A phenylalanine on a helix of the FAD assembly factor SdhE, from a Rhodospirillaceae bacterium, sat between an acidic stretch and an arginine at the site addressed by this nanobody. All structures and binding outcomes here came from computation, and none was measured.

Target sequence, possibly one domain of the protein: MPAPLDIRRRQVRFRCWHRGTREMDLLLGRFADEHLVDLTEEGLGQLEALLEAPDPQLYAWYSGREPVPATYDTFVMRLFKNFRFTPPQP

Starting nanobody: EVQLQASGGGLVQAGGSLRLSCAASRSISSLLLMGWYRQAPGKQRELVASILNDGYTEYPDSVKGRFAISRDNAENTVYLQMNSLKPEDTAVYYCNTVDYDGRRFWGQGTQVTVSS

A model of the two together, with the target as the first chain:
Amino acid sequence: MPAPLDIRRRQVRFRCWHRGTREMDLLLGRFADEHLVDLTEEGLGQLEALLEAPDPQLYAWYSGREPVPATYDTFVMRLFKNFRFTPPQP
Amino acid sequence: EVQLQASGGGLVQAGGSLRLSCAASRSISSLLLMGWYRQAPGKQRELVASILNDGYTEYPDSVKGRFAISRDNAENTVYLQMNSLKPEDTAVYYCNTVDYDGRRFWGQGTQVTVSS
């Protein structure tokens, strides 16, 4: 049985904040902090799947440097591409 | 800042329909995401519909196929069409928006009551 939705949200938030580079932690972590409340259970599943992609690929889709494949053209991806992110300054 | 005014709630028989409106104080074309949430007594607020700036929509399974969110940029209004209403849909309904800077604004609620 899938984990309760609240537990899944906390697990996804943790995954978003712990990507392994500062920039990706902040991008995905801030996205999760702002928008997890905007996701249905299906949307949460879409984000879980997206987080399995390698971070350089994820960033290439986010930034528009590469087109998003049809399998990832979801509500979550559209929301993520519109998320404004200012990288941290020295 | 964005002020949101929700209206259109009321009492309806099970199986009936209602249409909620959420009027915004500024152009909704400048907003990233509009949504409807509901909260029944003793329960947590839950998302029931959302619409992105490009028109893409999302619904939880509990209302999918029965509720439809739409937007009218000329009227600065977002609508929630609720069909095949059930007593379980009884709640206070709130509209909500997020701008491109991530700032979130809530409207005041409108009561929907579905009698059996």

Numbering is sequential along each chain, with no antibody scheme. Initially, the binder's CDR2 covered target F75 and R78, CDR1 touched D38, L79 and N82, and CDR3 reached E34, D38 and R84. Every change below was to the binder.

The first design, D54E+E58A in CDR2, was predicted to improve binding. E54 preserved the salt bridge to target R78. A58 still touched F75 but gave up the hydrogen bond to T40. Removing a negative charge beside target E42 may have outweighed that loss. This became the running best.

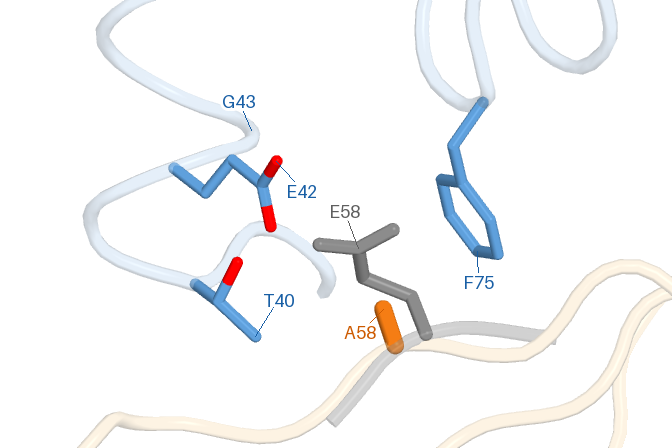
E58A near target T40, E42 and F75, with the old side chain gray, the new one orange and target residues blue. Only one of the repeated predictions is pictured each time, with dashes for its possible hydrogen bonds; the text follows the consensus of the predictions, so the two can differ.

L33I+A58Q increased predicted affinity again. In CDR1, I33 added target L79 to its contact with D38. Q58 hydrogen-bonded to T40 and the backbone of D38, T40 and G43, plausibly restoring polar contacts without glutamate's repulsion. Binder E54 traded its R78 salt bridge for a hydrogen bond to N82. Both changes were carried forward.

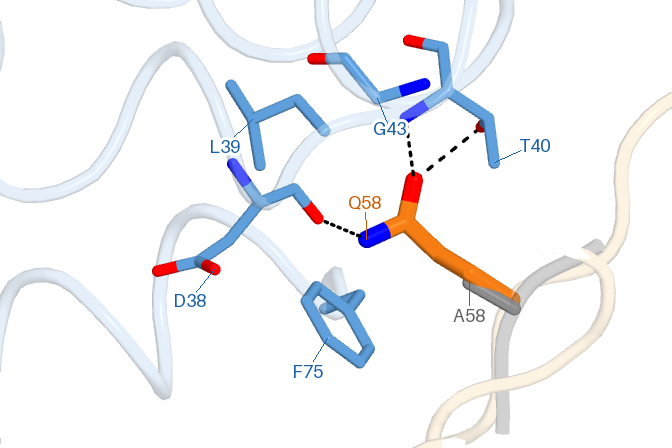
A58Q with target D38, T40, G43 and F75.

Y56D+Q58N came out far behind in the prediction. In CDR2, Y56 had lain against target D73, T74, F75 and R78, hydrogen-bonding to D73 and R78. Aspartate formed a salt bridge to R78 but left D73 and T74. The shorter N58 held T40 yet lost the backbone hydrogen bonds. The pair was dropped.

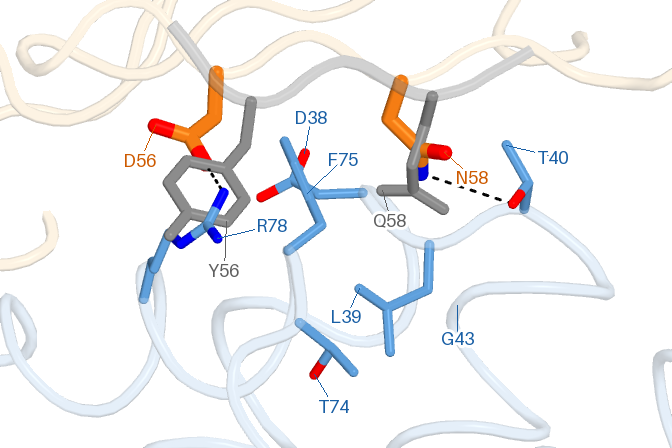
Q58N and Y56D with target T40, F75 and R78.

Y59S+G102V was predicted to be helpful. CDR2 position 59 only grazed target T40 either way. In CDR3, glycine had hardly reached E34, whereas valine rested against E34 and H35. That added packing was the likelier explanation, though it was not tested alone. This became the running best.

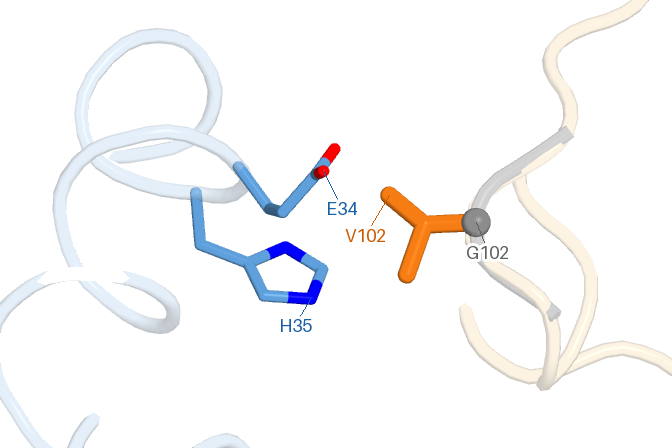
G102V with target E34 and H35.

With Y100G+D101G in CDR3, predicted affinity fell sharply. Y100 had packed against target N82 and R84, and D101 had formed a salt bridge with R84. The glycines merely brushed E34 and may also have loosened the loop. Neither was kept.

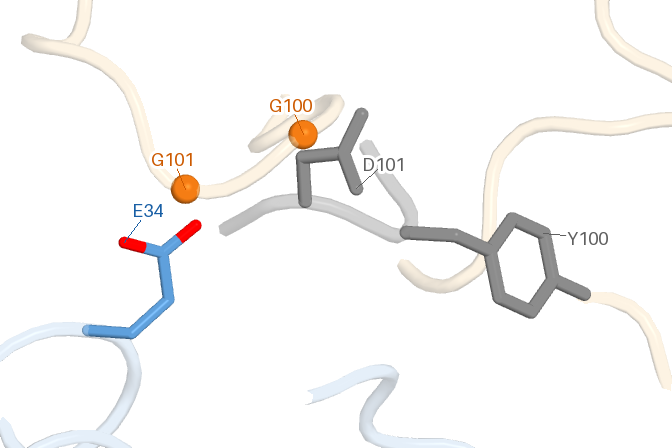
Y100G and D101G near target E34, with the old binder laid onto the new pose.

I33P+Y100F was predicted to impair binding greatly and was discarded. P33 retained target L79 but lost D38, while neighboring binder L32 left L79 and N82, suggesting that proline reshaped CDR1. F100, lacking tyrosine's hydroxyl, kept R84 but lost N82.

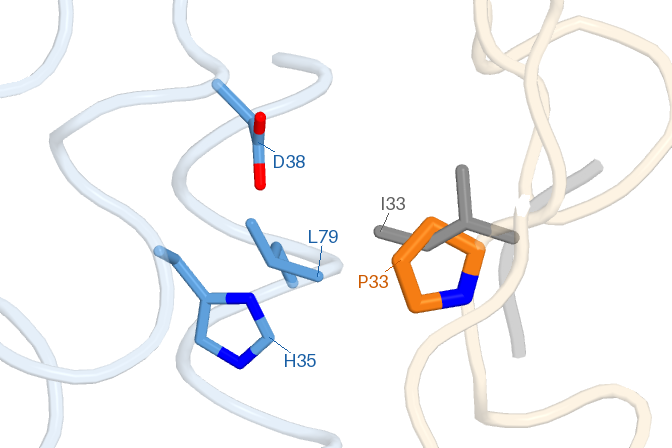
I33P with target H35, D38 and L79.

Y56E+D101Y was predicted to be very harmful. Like aspartate earlier, E56 paired with target R78 but abandoned D73 and T74, so charge seemed a poor substitute for the broad ring. Y101 found no stable contact to replace the R84 salt bridge. The running best stood.

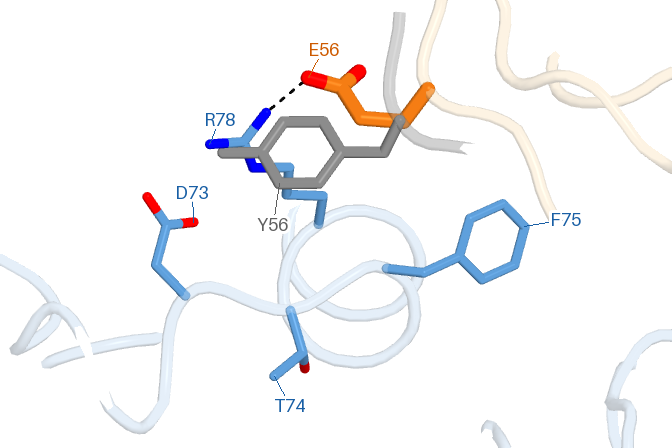
Y56E with target D73, T74, F75 and R78.

L32R+S50N decreased predicted affinity greatly and was rejected. In CDR1, R32 exchanged leucine's packing on target L79 for contacts with H35 and F83 and hydrogen bonds to H35 and the L79 and N82 backbone. CDR2's S50 had only skimmed F75; asparagine packed there and hydrogen-bonded to the D38 backbone. These gains did not explain the result, though binder I33, Y56 and Y100 all lost some packing.

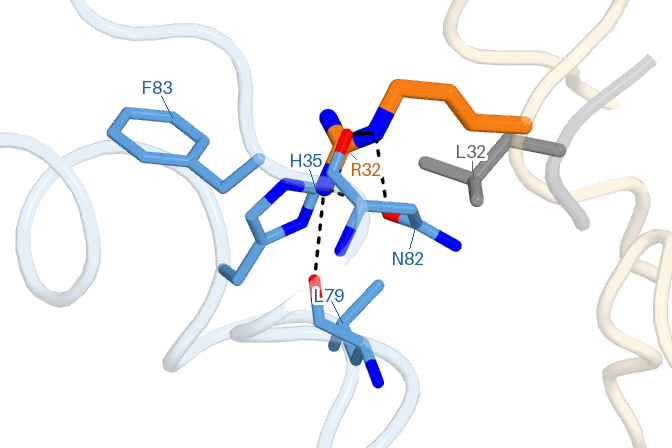
L32R with target H35, L79, N82 and F83.

Y100D+R104L finished far behind in the prediction. D100 gained a salt bridge to target R84 but left N82. In CDR3, R104 had paired with D38 and hydrogen-bonded to the E34 backbone. Leucine could do neither, probably costing the loop an anchor on this acidic helix. Both changes were dropped.

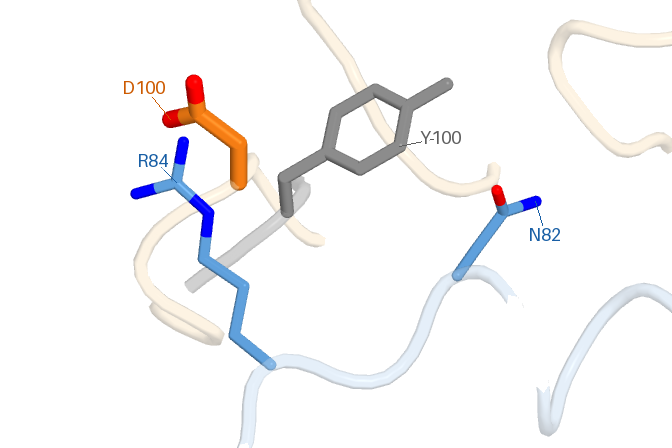
Y100D with target N82 and R84.

Predicted affinity dropped steeply with Q58N+Y100R, which was not retained. N58 again kept target T40 and F75 without the backbone hydrogen bonds, apparently lacking the reach. R100 scarcely touched N82 and R84, where tyrosine had packed, perhaps because R84 shared its charge.

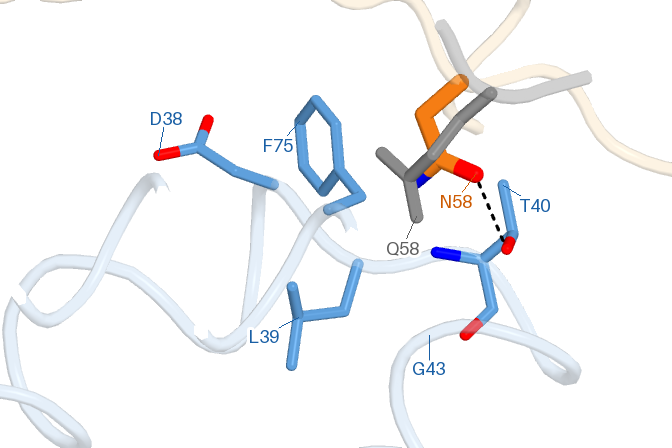
Q58N with target D38, T40 and F75.

S50D+D101A was predicted to be strongly harmful, and no reliable pose emerged, so its contacts were unknown. Alanine could not maintain the salt bridge to target R84, and aspartate replacing the serine near F75 might have repelled D38. The running best remained.

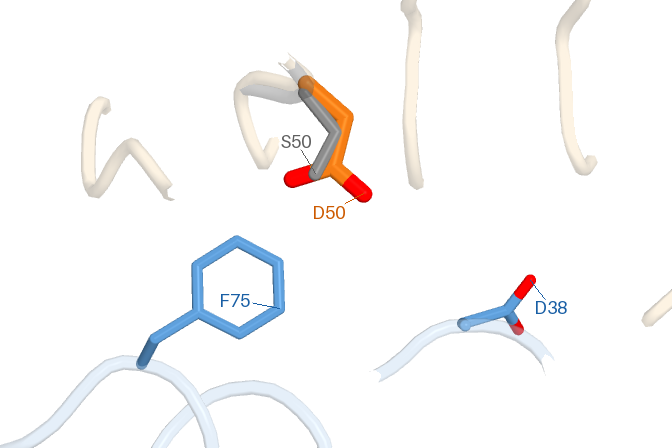
S50D near target D38 and F75, with the variant laid onto the earlier design's pose.

Y56F+R104G was predicted to impair binding severely and was set aside. F56 preserved the ring's packing but, without a hydroxyl, lost the hydrogen bonds to target D73 and R78. G104 gave up E34 and D38. As with R104L, binder I33 also left D38 and V102 left H35, suggesting that the arginine supported nearby contacts.

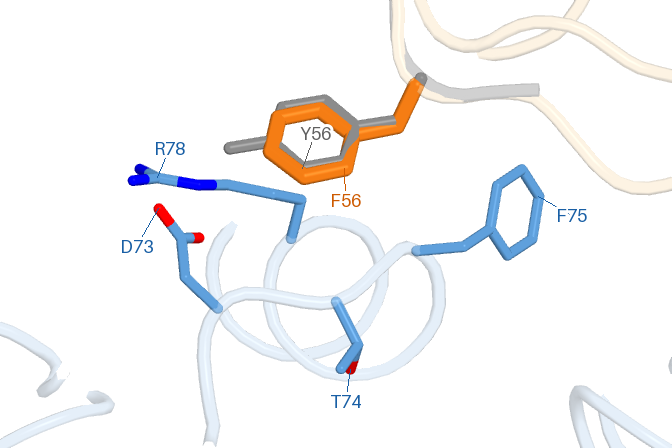
Y56F with target D73, T74, F75 and R78.

Y56R+V98E came out far behind in the prediction, with no trustworthy pose, and was dropped. CDR3's V98 had lightly touched target H35 and D38. Glutamate there could have repelled D38, while R56 put a positive charge where tyrosine had met R78. Both explanations remained conjecture.

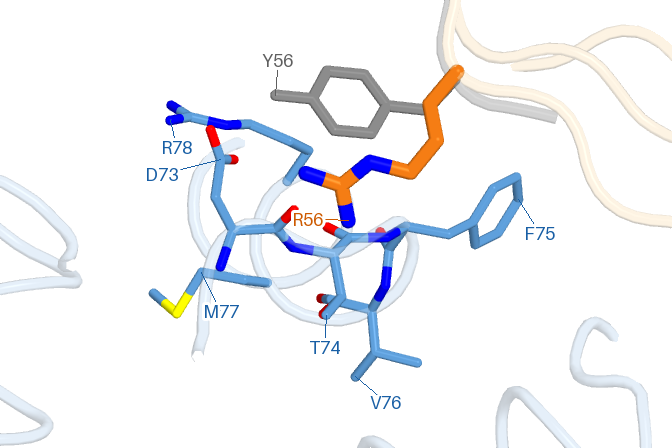
Y56R near target D73, F75 and R78, with the variant laid onto the earlier design's pose.

Y100E+V102L lowered predicted affinity by a large margin. Despite its complementary charge, E100 hardly touched target R84 and lost N82, and binder D101 lost its salt bridge. The larger L102 kept E34 but exchanged H35 for F83. The running best was unchanged.

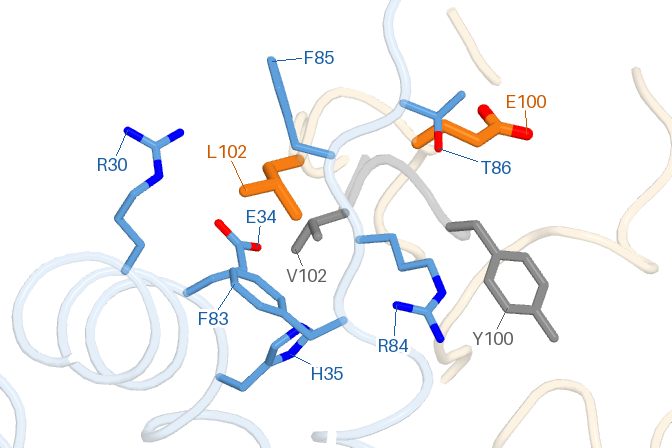
V102L and Y100E with target E34, H35, F83 and R84.

Q58V+V98R was predicted to be very harmful and was not adopted. V58 packed against target T40, E42 and F75, but its nonpolar side chain could not replace glutamine's hydrogen bonds. R98 went beyond valine's light touch to form salt bridges with E34 and D38, yet binder I33 lost D38 and L79, and V102 lost H35.

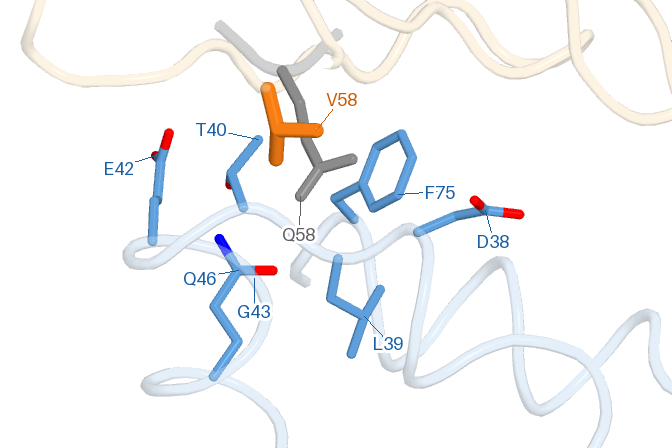
Q58V with target T40, E42 and F75.

L32F+V102M decreased predicted affinity, though less severely, and was dropped. F32 touched target L79 and N82 as leucine had, and M102 added F83 to E34 and H35. Binder I33 lost D38 and R104 lost its hydrogen bond to the E34 backbone, so the extra bulk may have displaced neighbors.

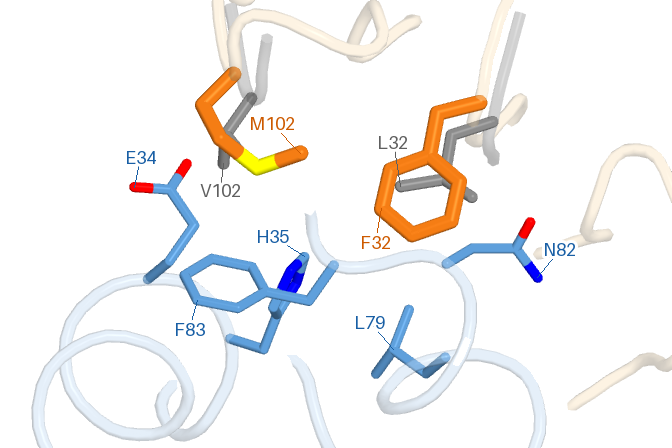
L32F and V102M with target E34, H35, L79, N82 and F83.

The best design overall was the fourth, carrying L33I+D54E+E58Q+Y59S+G102V. It came out far ahead of the start in the prediction, with a confidently modelled interface.

Final nanobody: EVQLQASGGGLVQAGGSLRLSCAASRSISSLLIMGWYRQAPGKQRELVASILNEGYTQSPDSVKGRFAISRDNAENTVYLQMNSLKPEDTAVYYCNTVDYDVRRFWGQGTQVTVSS

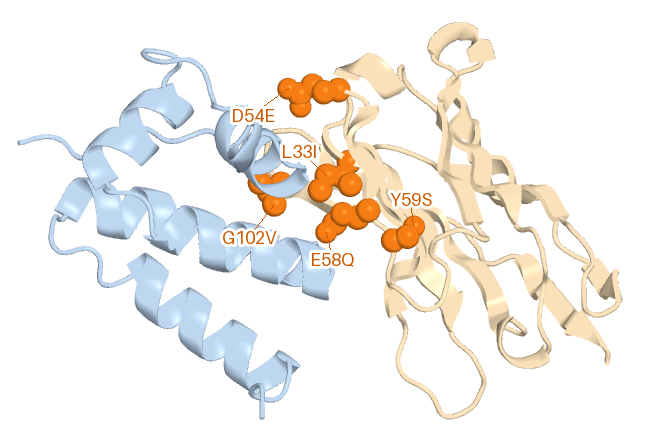
The final complex, with the target pale blue, the binder pale orange and side chains differing from the start as orange spheres.

Because changes came in pairs, single-position preferences remained inferences. In CDR2, the predictions favored tyrosine at 56, both packing and hydrogen-bonding across target D73 to R78, and a long, neutral, polar glutamine at 58 to reach the backbone around T40. Binder L52 covered F75, R78 and L79, E54 hydrogen-bonded to N82, and framework K64 paired with E42.

Elsewhere they favored modest aliphatic side chains: binder L32 and I33 at target L79, and V102 against E34 and H35. CDR3 did best with Y100 against N82 and R84, an acidic 101 facing R84 and a basic 104 facing D38. The predictions argued against an acid beside target E42, proline at 33, extra bulk at 32 or 102, and charges at 56 or 100. Added polar groups at 50 or charges at 98 never appeared in an improved design, and new salt bridges did not make up for lost packing and hydrogen bonds.